# Tuning a nanobody against DisA

Our target is the DAC domain of the DNA integrity scanning protein DisA from Clostridium botulinum.

Here is the target: DKELMNILKIMAPGTPLREGLENILRAKTGGLLILGDSDQILKLVDGGFKINSEYSPSYVYELAKMDGSIVLSSDLKKILCANAQLIPDSSIPTFETGTRHRTADRVAKQTGAIVIAISQRRNIITVYKGGIKYVLRDS

Here is the starting nanobody, numbered sequentially along its chain: QLQLVESGGGLVQAGGSLRLSCTASGSTYIMGWFRQGPGKEREFVASIVTSSGETYYVDSVKGRFTISRDNAKNTLYLQMNSLKSEDTAVYYCAALTRSGRTVHFHWGKGTRVTVSS

Every structure and outcome we discuss comes from computation, not experiment.

## Round 1: V103E+F105E

We begin with the nanobody's V103 and F105. Both hydrogen-bond to the backbone of a target strand, and F105 nestles against target I7, L8, Y134 and L136. In the V103E+F105E variant, the predicted interaction is greatly weakened, so the start remains our working design. No reliable pose emerges, probably because burying charge against hydrophobic residues is costly.

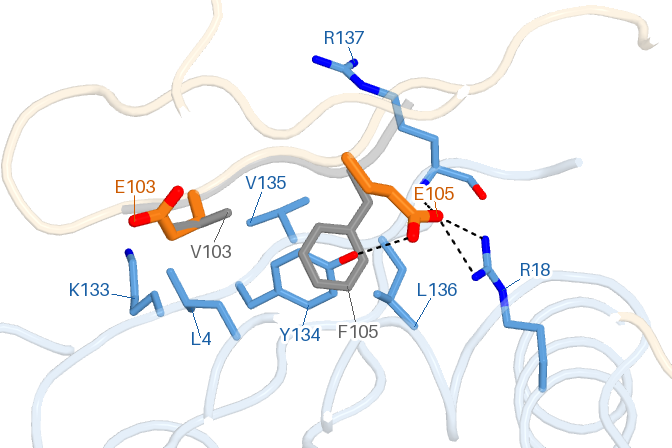
V103E+F105E near target K133 to R137, with old side chains gray, new ones orange and target residues blue. Here and below, any dashes link polar atoms that lie close in one sampled model; the text goes by what most predictions agree on, which may be fewer bonds.

## Round 2: H104E+F105L

H104 rests on target V135 and R137, and F105 on that hydrophobic patch. Now, when it comes to H104E+F105L, predicted binding gets better, and this becomes the working design. E104 forms a salt bridge with target R137. L105 still touches target L8 and L136 and extends the backbone pairing to R137. Charge complementarity and a more compact hydrophobic side chain may each help, but we cannot separate them here.

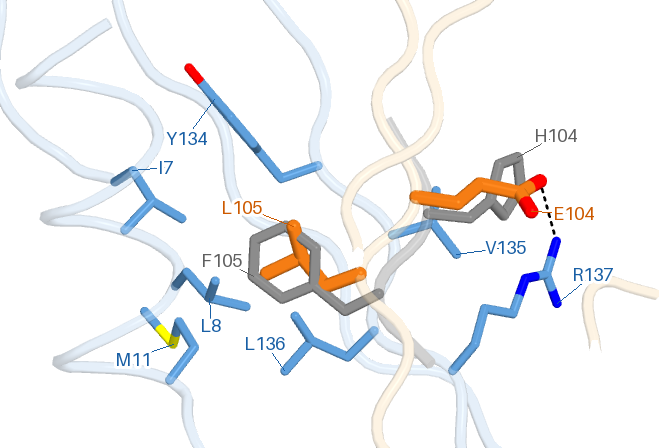
H104E+F105L with target L8, L136 and R137.

## Round 3: A94V+L105W

A94 and L105 both touch target L8. The A94V+L105W mutations compromise predicted affinity, and we drop them. W105 spreads to target I7, M11 and Y134 but loses the backbone bond to R137, while V94 only grazes target L8. The extra bulk may pull the paired strands apart at one end.

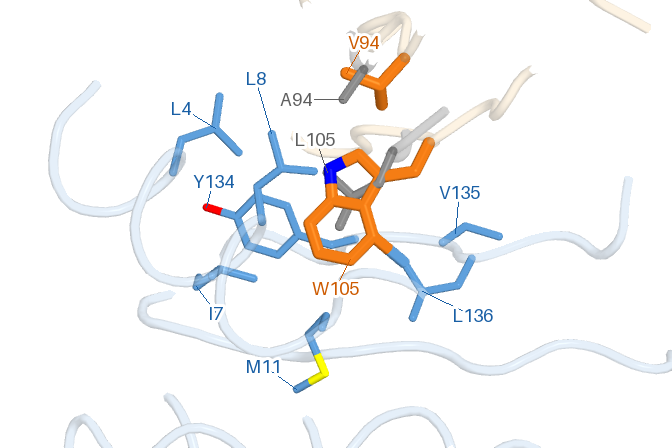
A94V+L105W with target I7, L8, M11 and Y134.

## Round 4: Y29V+A94I+R101L

Y29 touches target L4, A94 touches target L8, and R101 bonds to the target backbone at G131 and K133, close to the like-charged K109. In the Y29V+A94I+R101L variant, the modelled interaction is roughly preserved, so the working design stands. V29 has no lasting contact, I94 skims target L8, and L101 finds target F95. Gains and losses may cancel.

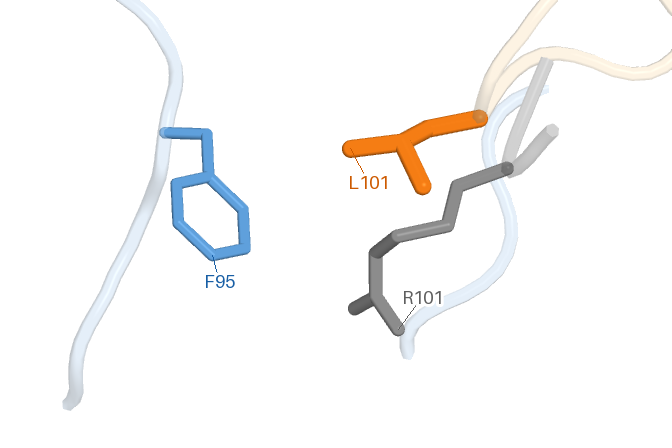
R101L beside target F95, with the old binder laid onto the new pose.

## Round 5: S47V

S47 sits against M5 on a target helix. With S47V, predicted binding stays about where it was, and we keep serine. Valine also touches target M5, but the nanobody's F44 loses that contact, perhaps offsetting any benefit from a greasier side chain.

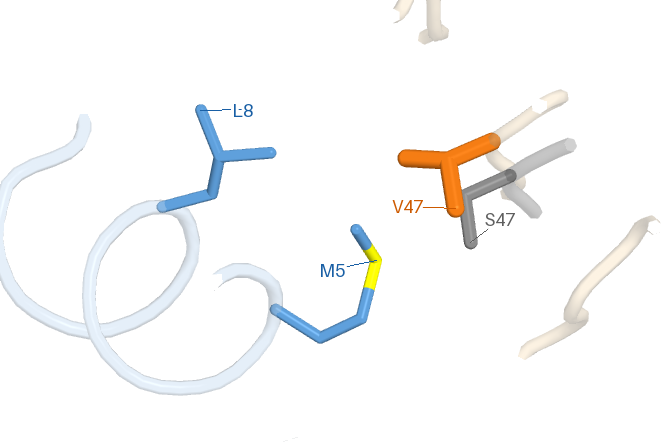
S47V with target M5 and L8.

## Round 6: T102R

T102 only brushes target K133 and V135. The T102R mutation boosts predicted affinity and joins the working design. Yet the arginine lies near target K133 and R137, whose positive charges should repel it. The contacts do not explain this gain.

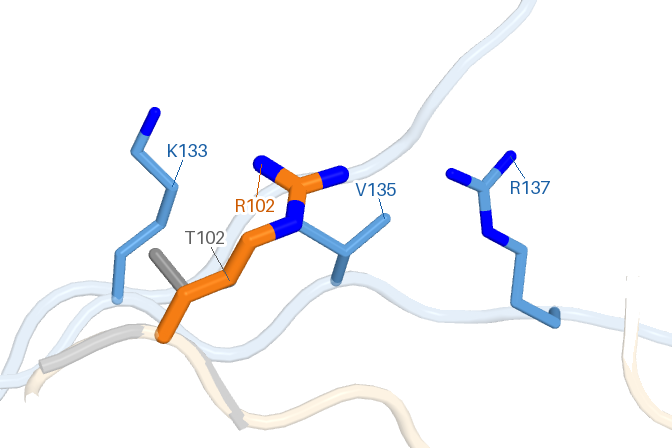
T102R with target K133, V135 and R137.

## Round 7: Y29N+L96I+E104D

Y29 hydrogen-bonds to target D1 and touches L4, L96 leans on target L4 and L8, and E104 holds the salt bridge. In the Y29N+L96I+E104D variant, the computed interaction is about the same, and we carry nothing forward. N29 lets go, I96 keeps leucine's partners, and the shorter D104 touches target R137 without bridging. A new salt bridge from the nanobody's E41 to target K9 may compensate.

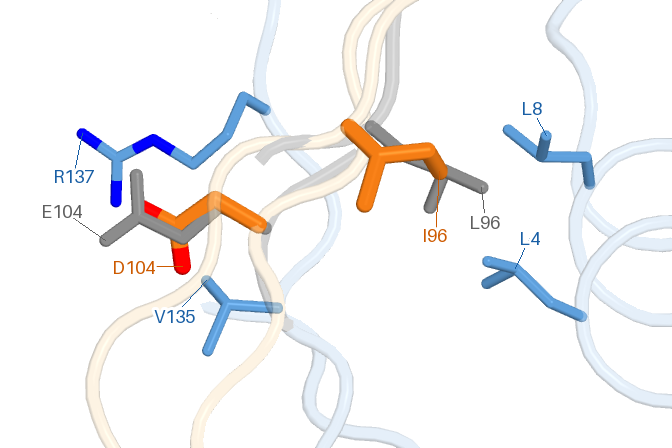
L96I+E104D with target L4, L8 and R137.

## Round 8: R102A+V103L

R102 sits near positive charges, while V103 pairs with the target strand and rests on its I132 and Y134. When we come to R102A+V103L, predicted binding gets worse, so neither stays. A102 touches target K133, and L103 keeps the backbone bonds but loses target I132. Valine, a natural strand former, may fit better, although removing the arginine could also be responsible.

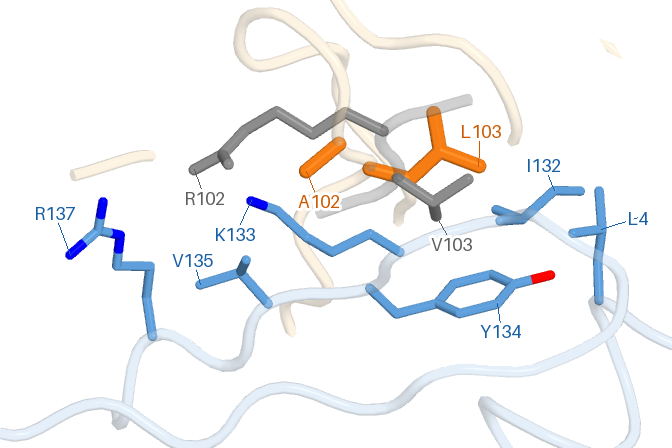
R102A+V103L with target I132, K133 and Y134.

## Round 9: L96V

Back to L96, lying against target L4 and L8. The L96V mutation largely spares predicted affinity, and the working design is unchanged. Valine reaches the same partners, which suggests that this spot accepts a smaller aliphatic side chain.

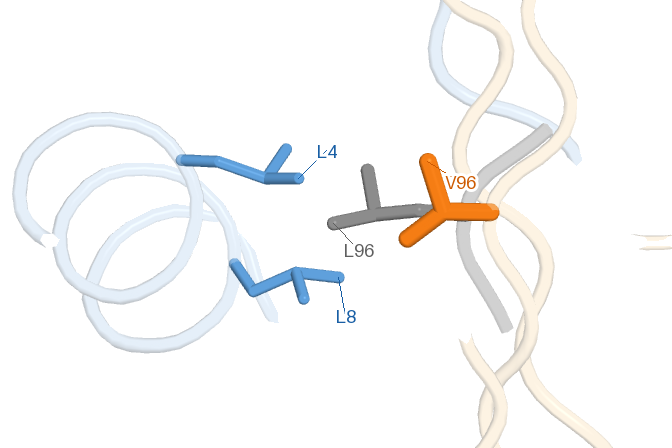
L96V with target L4 and L8.

## Round 10: Y29D+L96I+E104D

Again we take Y29 and L96, which touch target L4, and E104, which bridges to target R137. In the Y29D+L96I+E104D variant, the predicted interaction is essentially preserved, and we leave these mutations behind. D29 finds no stable partner, I96 stays on the helix, and D104 loses the salt bridge. The nanobody's Q1 now hydrogen-bonds to target R137, possibly making up the difference.

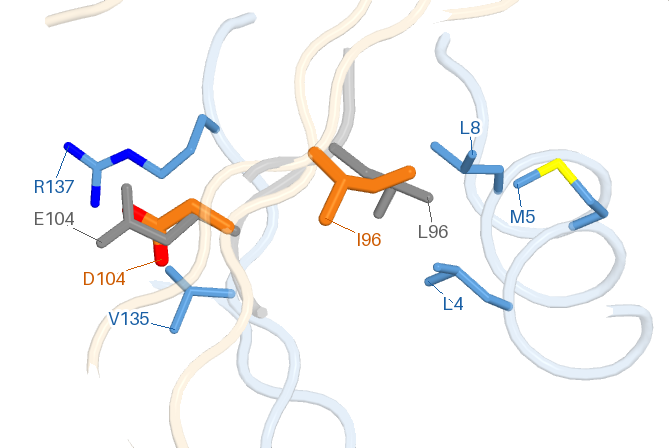
L96I+E104D with target L4, M5, L8 and R137.

## Round 11: R101P+R102V+E104S

R101 pairs with the backbone of target K133, R102 lies near target K133 and R137, and E104 supplies the salt bridge. With R101P+R102V+E104S, predicted binding gets much worse, and we discard the set. P101 is still modelled with a backbone bond, V102 touches target K133, and S104 offers target R137 a hydrogen bond but no charge. Since losing the bridge is tolerated elsewhere, proline may be straining the loop, though nothing isolates it.

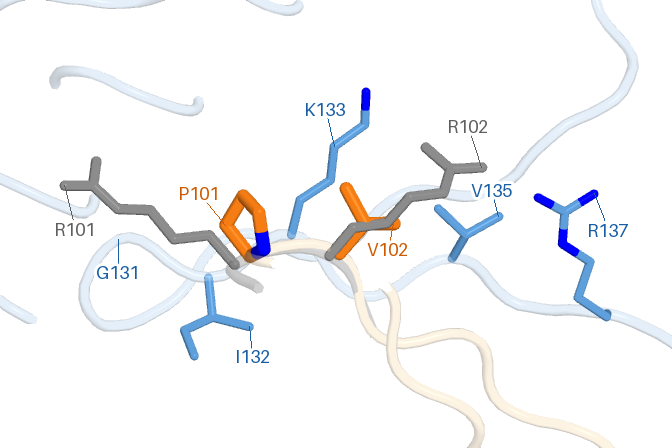
R101P+R102V with target G131, K133 and R137.

## Round 12: V49L+R101S

V49 hardly reaches target D1, and R101 bonds to the backbone of target K133. The V49L+R101S mutations reduce predicted affinity and are set aside. Both new residues keep those contacts, but the nanobody's L105 loses target L136, which its W107 picks up. These shifts offer no clear explanation.

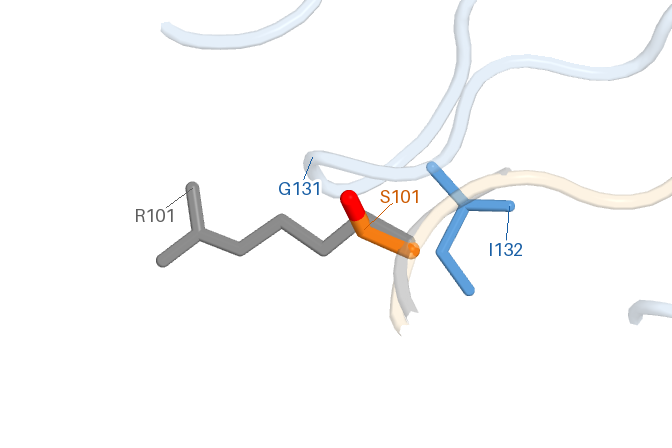
R101S with target G131 and I132.

## Round 13: R98Y

R98 makes only glancing contact with target L4 and I132. In the R98Y variant, the predicted interaction is severely weakened, so arginine stays. There is no trustworthy pose to inspect. Arginine may support the loop's shape, or tyrosine may not fit, but either way light contact does not make a residue expendable.

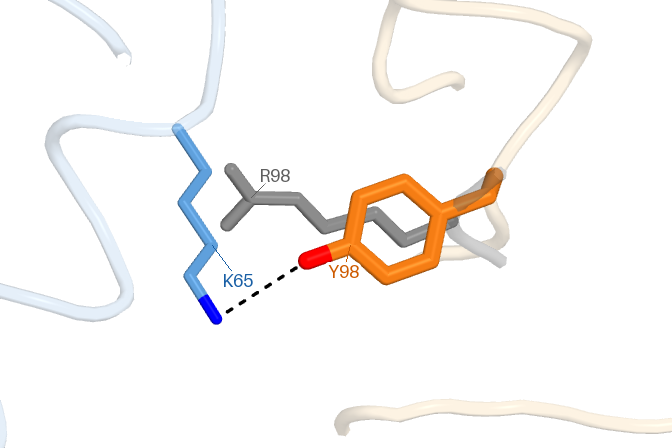
R98Y with target K65, the old binder laid onto the new pose.

## Round 14: Y29E+L105F

Y29 contacts target D1 and L4, while L105 sits against target L8 and L136 and pairs with the strand. As for Y29E+L105F, predicted binding gets far worse, and we keep neither. The pose is too uncertain to interpret. Other variants tolerate losing Y29, so suspicion falls on the bulkier F105. Still, the starting design docks with phenylalanine there, and glutamate may share the blame.

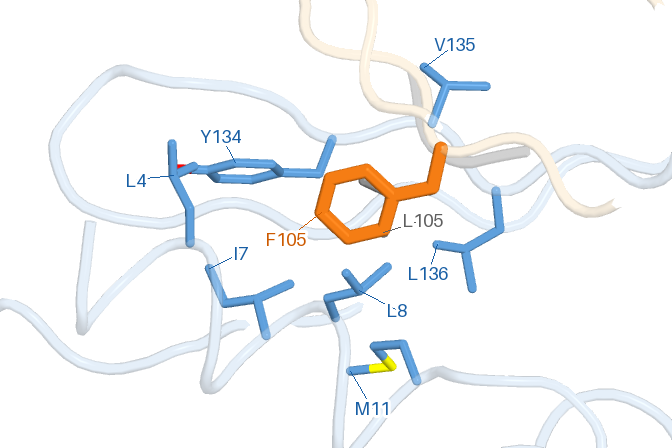
L105F with target I7, L8, Y134 and L136.

## Round 15: Y29D+L96V+R102I

Y29 touches target D1 and L4, L96 touches target L4 and L8, and R102 faces like charges. The Y29D+L96V+R102I mutations boost predicted affinity, giving us a new working design. D29 makes no persistent contact, V96 retains only target L4, and I102 lightly brushes target K133 and V135. The nanobody's W107 gains contact with target L136 and a hydrogen bond to the backbone of target L8. Relief of repulsion at 102 is plausible but uncertain, since arginine outperforms neutral threonine there and isoleucine is never tried alone.

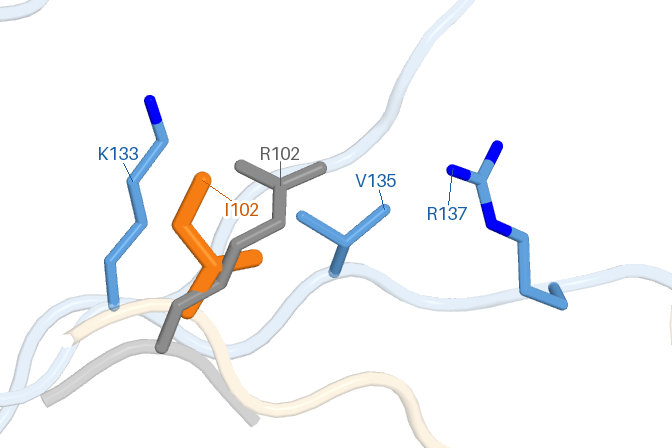
R102I with target K133, V135 and R137.

## What this target wants

Our best design carries Y29D+L96V+T102I+H104E+F105L. It has a confidently modelled interface and is predicted to bind far better than the start.

Here is its sequence: QLQLVESGGGLVQAGGSLRLSCTASGSTDIMGWFRQGPGKEREFVASIVTSSGETYYVDSVKGRFTISRDNAKNTLYLQMNSLKSEDTAVYYCAAVTRSGRIVELHWGKGTRVTVSS

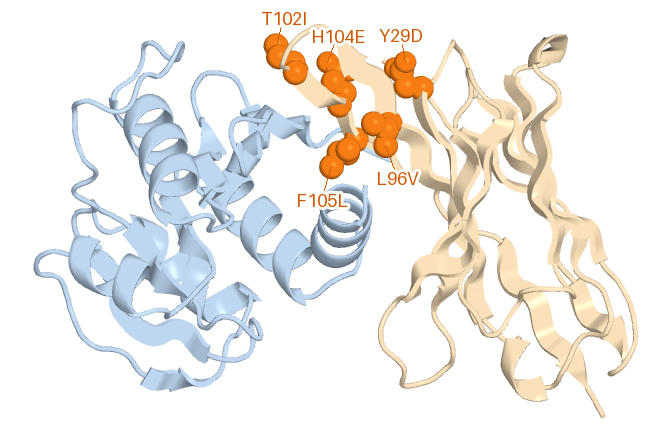
The final complex, with the target pale blue, the binder pale orange and side chains that differ from the start as orange spheres.

So what do the predictions favor? First, a nanobody loop whose residues 101, 103 and 105 pair with the target backbone at K133, V135 and R137. Valine at 103 and leucine at 105 suit the neighboring hydrophobic surface. Glutamate at 104 complements target R137, though variants with aspartate hold their ground. Position 102 does well with arginine or, in combination, isoleucine, without an evident chemical rule.

Second, they favor hydrophobic cover for the target helix around L4, M5 and L8. The nanobody supplies it through aromatic F34, F44 and W107, plus leucine, isoleucine or valine at 96, while its R42 hydrogen-bonds to the backbone of target P13. Its contacts at 29 appear dispensable.

Finally, the predictions argue against tyrosine at nanobody position 98. From combined mutations, and so less certainly, they also discourage negative charge at 103 and 105, aromatic bulk at 105, and proline or serine at 101.